Fitting a minibinder to dihydroneopterin aldolase

A phenylalanine on a short helix, flanked by loops, marks the site that this 63-residue minibinder covers on 7,8-dihydroneopterin aldolase, a folate biosynthesis enzyme from Pseudomonadota. Every structure and every shift in binding here comes from computation, not measurement.

Target sequence: MRLSPDRPRLPSSDDEGLDRMFLHGIEVHGRHGVFDFERRAGQRFVVDVDWWLATGAAVASDRLDATLCYKRLHDRVVAIIAGEPWSLIETLADALVRTLLAEFAAIEIVRVTVHKPDAPIGGTFADVGITMTRRRPIDRDGAG

Starting binder: MSWEELRRELERLYRRQMRRLRRELIADGRTSDAEIRQILRERRRSFERFLANAQRPVEAQQQ

A model of the two together, with the target as the first chain:
């Protein structure tokens, strides 16, 4: 197949060279919602996070400080869900993705799923939620 | 706080918000009386479900 051993797999904007990591099932009590009773009592939220990053440095060194700290990511998600209430889960998901991209520089793509299984909406269902995926913006001023 | 105390507070908050919603729907003039009653019935059902879900954790902590 390959005729040259000098064509290794390298990270690039076209290839990405990214691996997916994840932390699913983060359960947090939060007060997000449009109703005053939601904001007073709160309810259970479950958050799944997937993130894409290059793992080359961590693989080469096998050092903890060469990779993203998923405990820190977990704690940040908990703090946001347990903190300032948003009216819509879309807005909450947006706050999560923006914060994770801003605070974890290694993340190139982040996906959050916010589950609100006890949402006070009509009908019978097991769950309701949003999945939001965002990529790190390209720096227009730093084109080089 | 006991579940009964919390439930009373949640009921008060719910009723206040529903009175506001009703006034807004009437003032808007685009929603018939029958439609308003249906909206309020649906809101009541969702509130009762929310109360049931909120009660289970409180009762478990009292065990």
């Amino acid at each position: 197949m390959r005729l040259s051993p000098d064509r290794p797999r390298l990270p690039s904007s076209d290839d990405e060279g990214l691996d997916r990591m994840f932390l699913h099932g983060i359960e947090v009590h939060g007060r997000h919602g449009v109703f005053d009773f939601e904001r007073r009592a709160g309810q259970r939220f479950v958050v799944d996070v997937d993130w894409w990053l290059a793992t080359g440095a961590a693989v080469a060194s096998d050092r903890l400080d060469a990779t993203l700290c998923y405990k820190r990511l977990h704690d940040r998600v908990v703090a946001i869900i347990a903190g300032e209430p948003w009216s819509l889960i879309e807005t909450l998901a947006d706050a999560l993705v923006r914060t994770l991209l801003a605070e974890f520089a290694a993340i190139e793509i982040v996906r959050v799923t916010v589950h609100k299984p006890d949402a006070p909406i009509g009908g019978t269902f097991a769950d309701v939620g949003i999945t939001m995926t965002r990529r790190r913006p390209i720096d227009r001023d730093g084109a080089g | 706080m006991s579940w009964e105390e919390l439930r009373r507070e949640l009921e008060r908050l719910y009723r206040r918000q529903m009175r506001r919603l009703r006034r807004e729907l009437i003032a808007d003039g685009r929603t018939s009386d029958a439609e308003i009653r249906q909206i309020l019935r649906e809101r009541r059902r969702s509130f009762e479900r929310f109360l049931a879900n909120a009660q289970r954790p409180v009762e478990a902590q009292q065990q």

That phenylalanine is the target's Phe37, and both binder helices lie against it. Each mutant is compared with the reference, the best design so far, which begins as the starting binder and changes only when a mutation improves on it.

Q: What does Asn53→Tyr do in the binder's second helix?

A: It is predicted to be deleterious. Asn53 rests against the target's Asp118 and hydrogen bonds to it. A bulky ring may not preserve that pairing, but the mutant cannot be placed reliably.

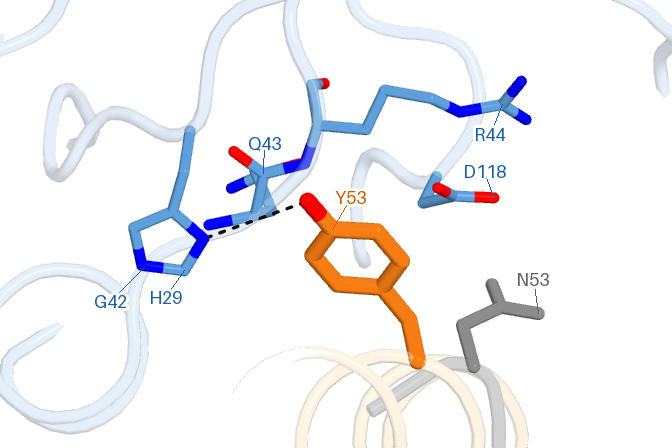
Asn53→Tyr, with the old side chain gray, the new one orange, and target residues including Gln43 and Asp118 blue. These views use one predicted model apiece and draw its polar contacts as dashes; the discussion ignores those that don't recur across predictions.

Q: How about Arg49→Leu, one turn earlier?

A: The prediction is neutral. Arg49 touches the target's Phe125 and hydrogen bonds to its backbone. The mutant's pose is uncertain, but a leucine side chain cannot make that bond, so it seems dispensable.

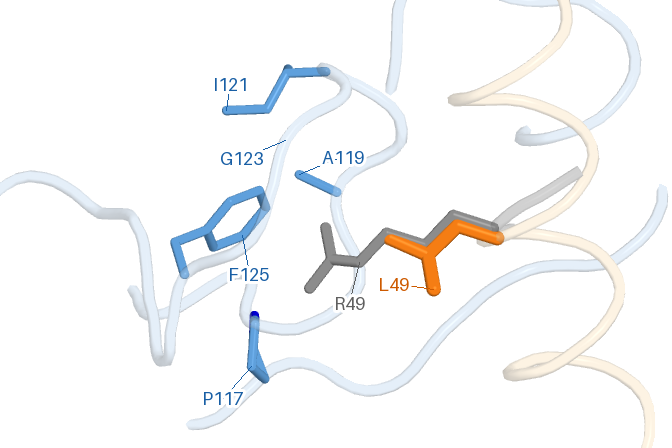
Arg49→Leu beside target Ile121, Gly123 and Phe125.

Q: What happens with Leu6→Lys in the first helix?

A: The calculation disfavors it. Leu6 only grazes the target's Arg40. Lysine might repel that arginine, though there is no dependable model to confirm it.

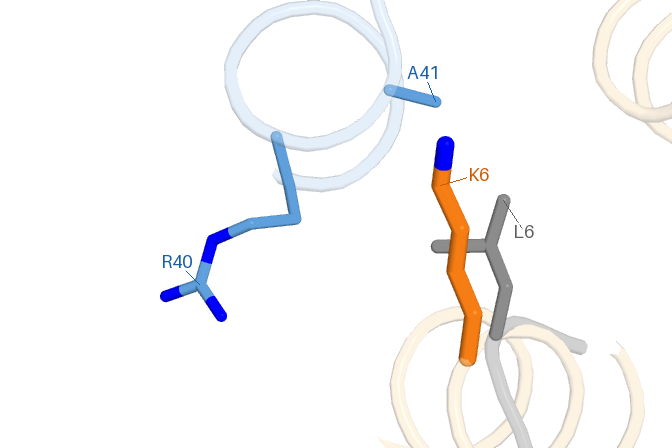
Leu6→Lys near target Arg40 and Ala41.

Q: Does Phe50→Tyr in the second helix change anything?

A: It is predicted to be neutral. Phe50 nestles among the target's Phe37, Glu38, Ala41, Gln43 and Pro120. Tyrosine instead meets target Phe37 and Gly42 and hydrogen bonds to their backbones, while binder Ser46 loses its bond to target Pro120. Gains and losses appear to cancel, and phenylalanine stays.

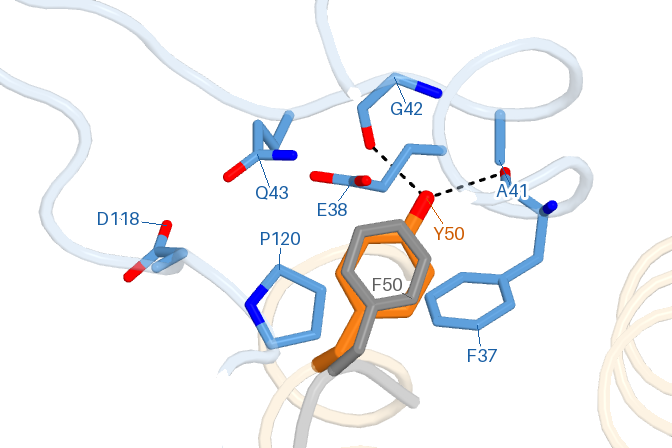
Phe50→Tyr among target Phe37, Gly42 and Pro120.

Q: And the same substitution nearby, Phe47→Tyr?

A: This too comes out neutral in the calculation. Phe47 leans on the target's Phe37. Tyrosine could plausibly do likewise, although its placement is unresolved.

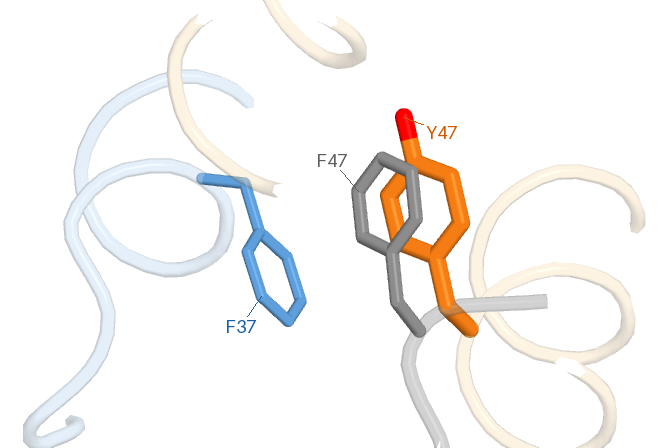
Phe47→Tyr next to target Phe37.

Q: What comes of Leu10→Phe in the first helix?

A: A deleterious effect is predicted. Leu10 fits against the target's Phe37, Arg40 and Ala41. The ring may be too large for that space, a guess in the absence of a trustworthy pose.

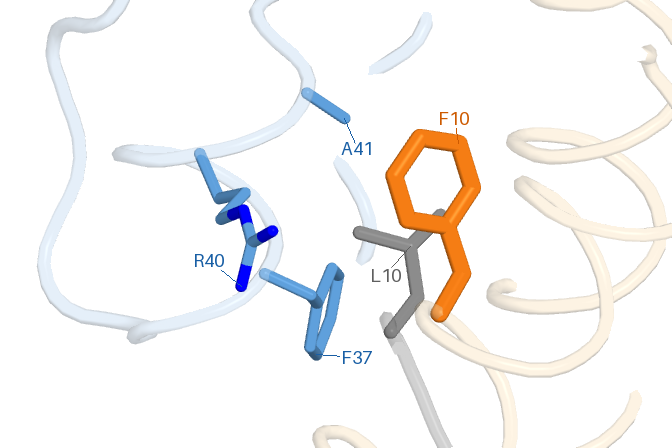
Leu10→Phe with target Phe37, Arg40 and Ala41.

Q: How does Gln17→Asp fare, further along that helix?

A: It is strongly favored by the calculation and becomes the reference. Gln17 touches the target's Phe35 and hydrogen bonds to the backbone of Val34 and Asp36. Aspartate lies against target Phe35, Asp36 and Phe37, bonding to the backbone of Asp36 and Phe37.

The target's helix begins here, and the free NH groups at a helix start suit a carboxylate. Such capping probably outweighs the nearby negative charge of target Asp36. Elsewhere, binder Arg43 gains contact with target Ile121, and binder Ser46 loses its bond to target Pro120.

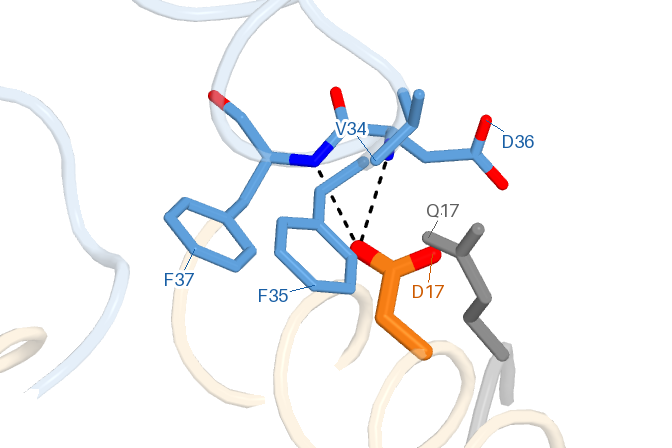
Gln17→Asp alongside target Val34, Phe35, Asp36 and Phe37.

Q: What about Pro57→Tyr, late in the second helix?

A: It is predicted to be strongly deleterious. Pro57 has no lasting contact with the target and the mutant has no reliable pose, so contacts do not explain this result.

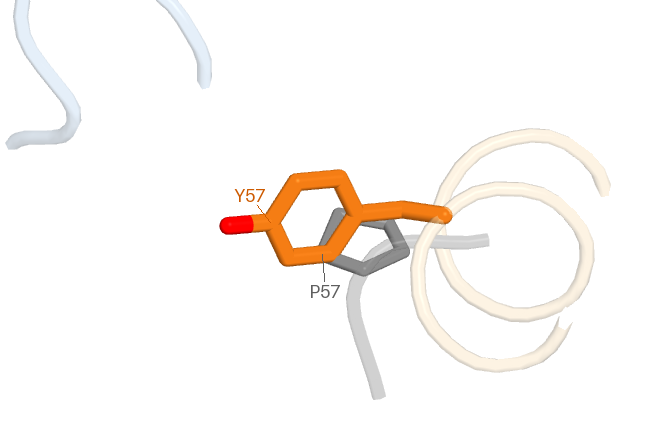
Pro57→Tyr laid onto the earlier design's pose, with no target residue close enough to draw.

Q: What does Arg43→Met do in the second helix?

A: It is predicted to be beneficial, and joins Asp17 in the reference. Both side chains lie against the target's Phe35 and Ile121, and methionine gives up arginine's hydrogen bond to the backbone of target Pro120. An uncharged, flexible chain likely suits these greasy neighbors better.

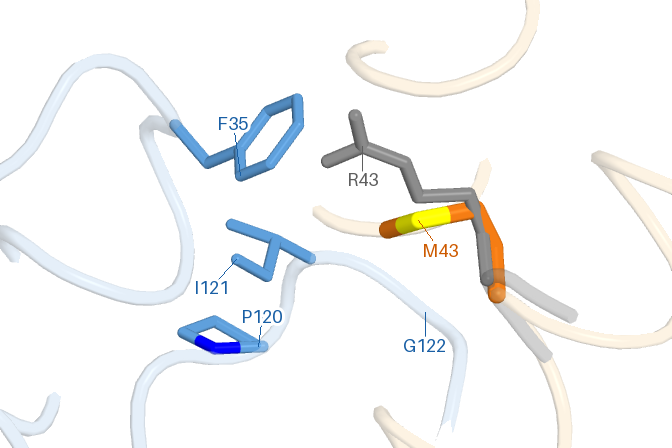
Arg43→Met near target Phe35, Pro120 and Ile121.

Q: How does Asp17→Thr compare, in the first helix?

A: The calculation strongly disfavors it. Threonine still touches the target's Phe35 but loses the backbone bonds to Asp36 and Phe37, and binder Met18 parts from target Phe35. Binder Asn53 gains contact with target Asp118, evidently too little to replace the proposed helix cap.

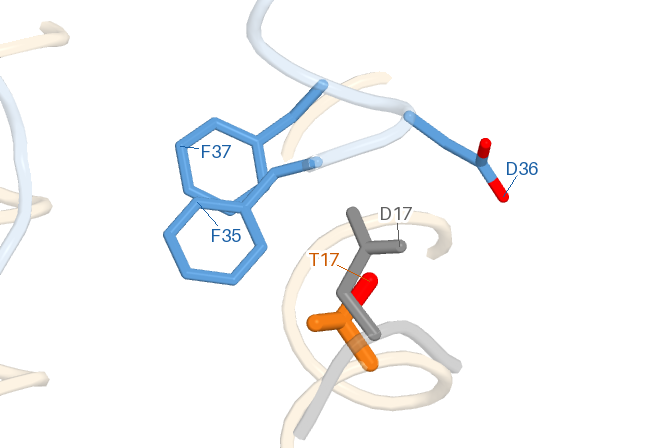
Asp17→Thr beside target Phe35, Asp36 and Phe37.

Q: What about Leu13→Tyr, a turn away?

A: This mutant is predicted to be deleterious. Either residue sits against the target's Asp36, Phe37 and Arg40, so the contacts alone offer no explanation.

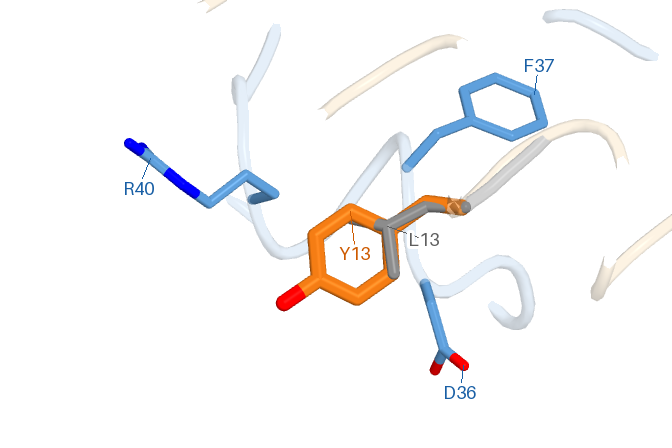
Leu13→Tyr with target Asp36, Phe37 and Arg40.

Q: Does Asp33→Pro matter, early in the second helix?

A: Its predicted effect is neutral. Neither residue steadily engages the target, and proline is often tolerated near the start of a helix.

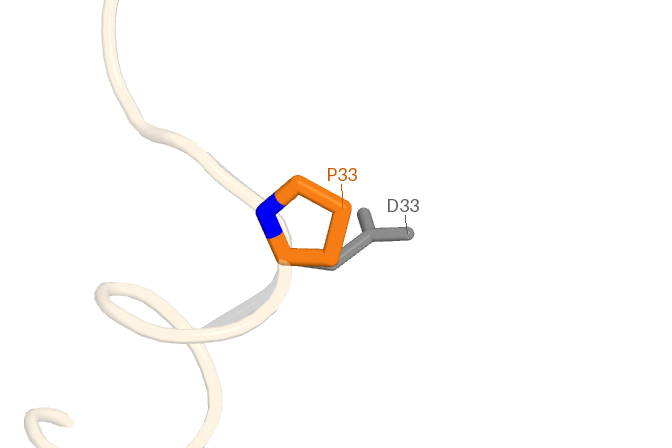
Asp33→Pro, with no target residue near enough to show.

Q: What follows from Glu42→Gln in the same helix?

A: Again the calculation is neutral. Glutamate brushes the target's Gly122 and Gly123, and glutamine only Gly122. Charge seems to matter little at this peripheral position.

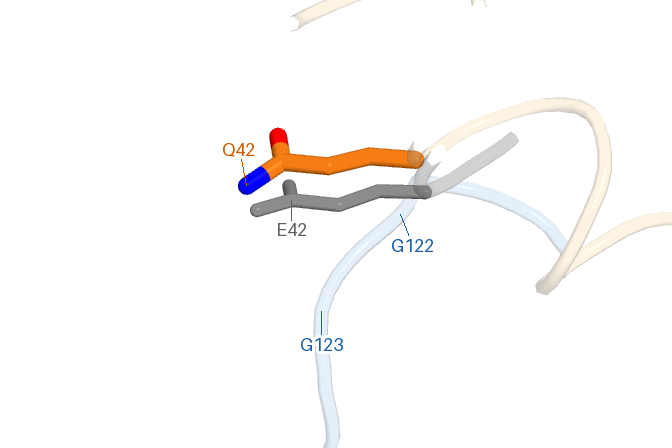
Glu42→Gln near target Gly122 and Gly123.

Q: How does Ser46→Trp do, one turn on?

A: It is strongly disfavored by the calculation. In this reference, serine touches the target's Pro120 and hydrogen bonds to the backbone of Ile121. Tryptophan reaches target Phe37, Ala119, Pro120 and Gly122, bonding to the Ala119 backbone instead. Binder Glu42 and Met43 also gain contacts, but binder Phe50 loses target Glu38, Gln43 and Pro120. The large ring appears to win its contacts at its neighbor's expense.

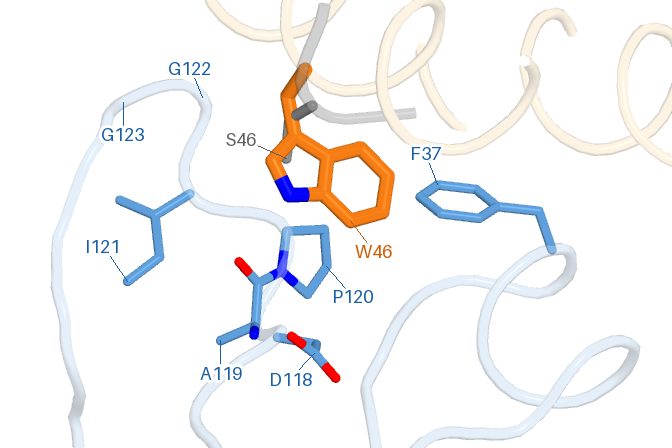
Ser46→Trp among target Phe37, Ala119, Pro120 and Gly122.

Q: What is the effect of Met43→Asp in the second helix?

A: The prediction is strongly deleterious. Aspartate hydrogen bonds to the backbone of the target's Gly122 but abandons Phe35 and Ile121. Although binder Glu42 and Ser46 pick up loop contacts, the lost hydrophobic packing probably counts for more.

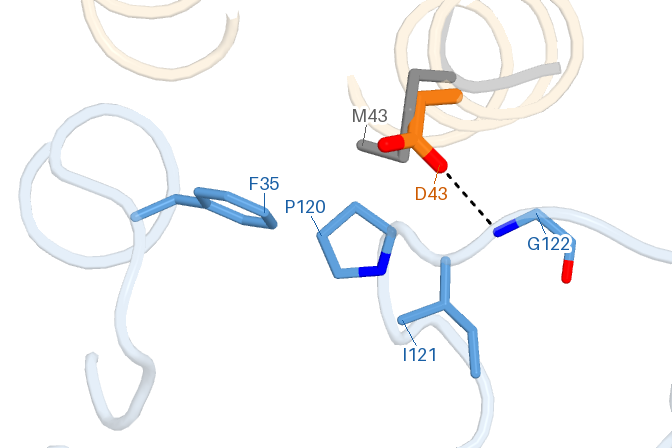
Met43→Asp with target Phe35, Ile121 and Gly122.

Q: What happens with Asp17→Ile in the first helix?

A: It is predicted to be strongly deleterious. No convincing pose emerges, but isoleucine's side chain cannot hydrogen bond to the backbone of target Asp36 and Phe37. Together with glutamine and threonine, it suggests that this position depends on aspartate's particular length and charge.

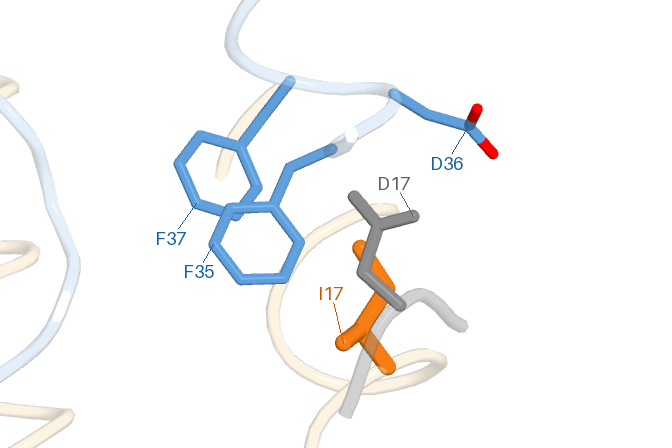
Asp17→Ile next to target Phe35, Asp36 and Phe37.

Q: How does Ser46→Tyr fare in the second helix?

A: The calculation disfavors it. Tyrosine spreads over the target's Phe37, Asp118, Ala119 and Pro120 but lacks serine's backbone bond. Binder Glu42 gains target Gly122, while binder Met43, Arg49 and Phe50 lose their links to target Ile121, Gly123 and Gln43, respectively. As with tryptophan, bulk seems to unsettle the surrounding interface.

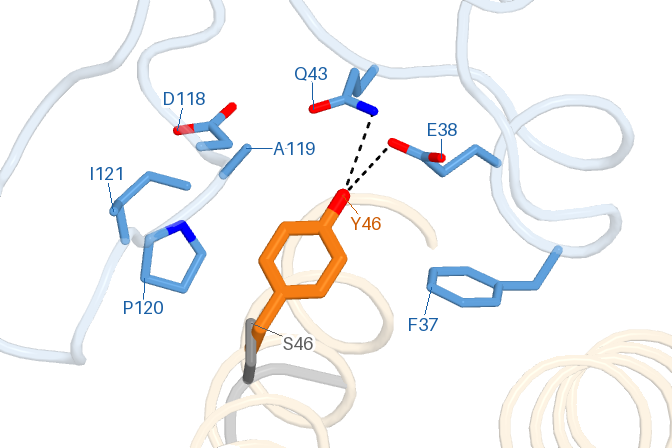
Ser46→Tyr among target Phe37, Asp118, Ala119 and Pro120.

The best design carries Gln17→Asp and Arg43→Met. It is strongly favored over the start by the calculation, and its interface is modelled with confidence.

Final binder: MSWEELRRELERLYRRDMRRLRRELIADGRTSDAEIRQILREMRRSFERFLANAQRPVEAQQQ

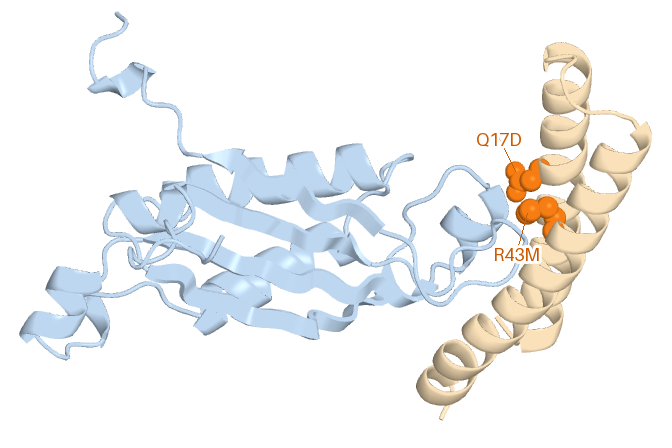
The final complex, with the target pale blue, the binder pale orange, and the side chains changed by Gln17→Asp and Arg43→Met as orange spheres.

For this target, the predictions favor a hydrophobic cradle around its Phe37, built from binder Leu10, Leu13, Tyr14, Phe47 and Phe50. Tyrosine is tolerated at binder positions 47 and 50, while leucine beats the aromatics tried at 10 and 13. At the rim, binder Glu9 and Arg16 form modelled salt bridges with target Arg40 and Asp36, though no mutant tests them.

The clearest predicted preferences in the binder are aspartate at 17, bonding to the backbone where the target's helix begins, methionine at 43, covering target Phe35 and Ile121, and a small serine at 46, beside target Pro120. The calculations argue against charge at binder position 43, large rings at 46, lysine at 6, and tyrosine at 53 or 57.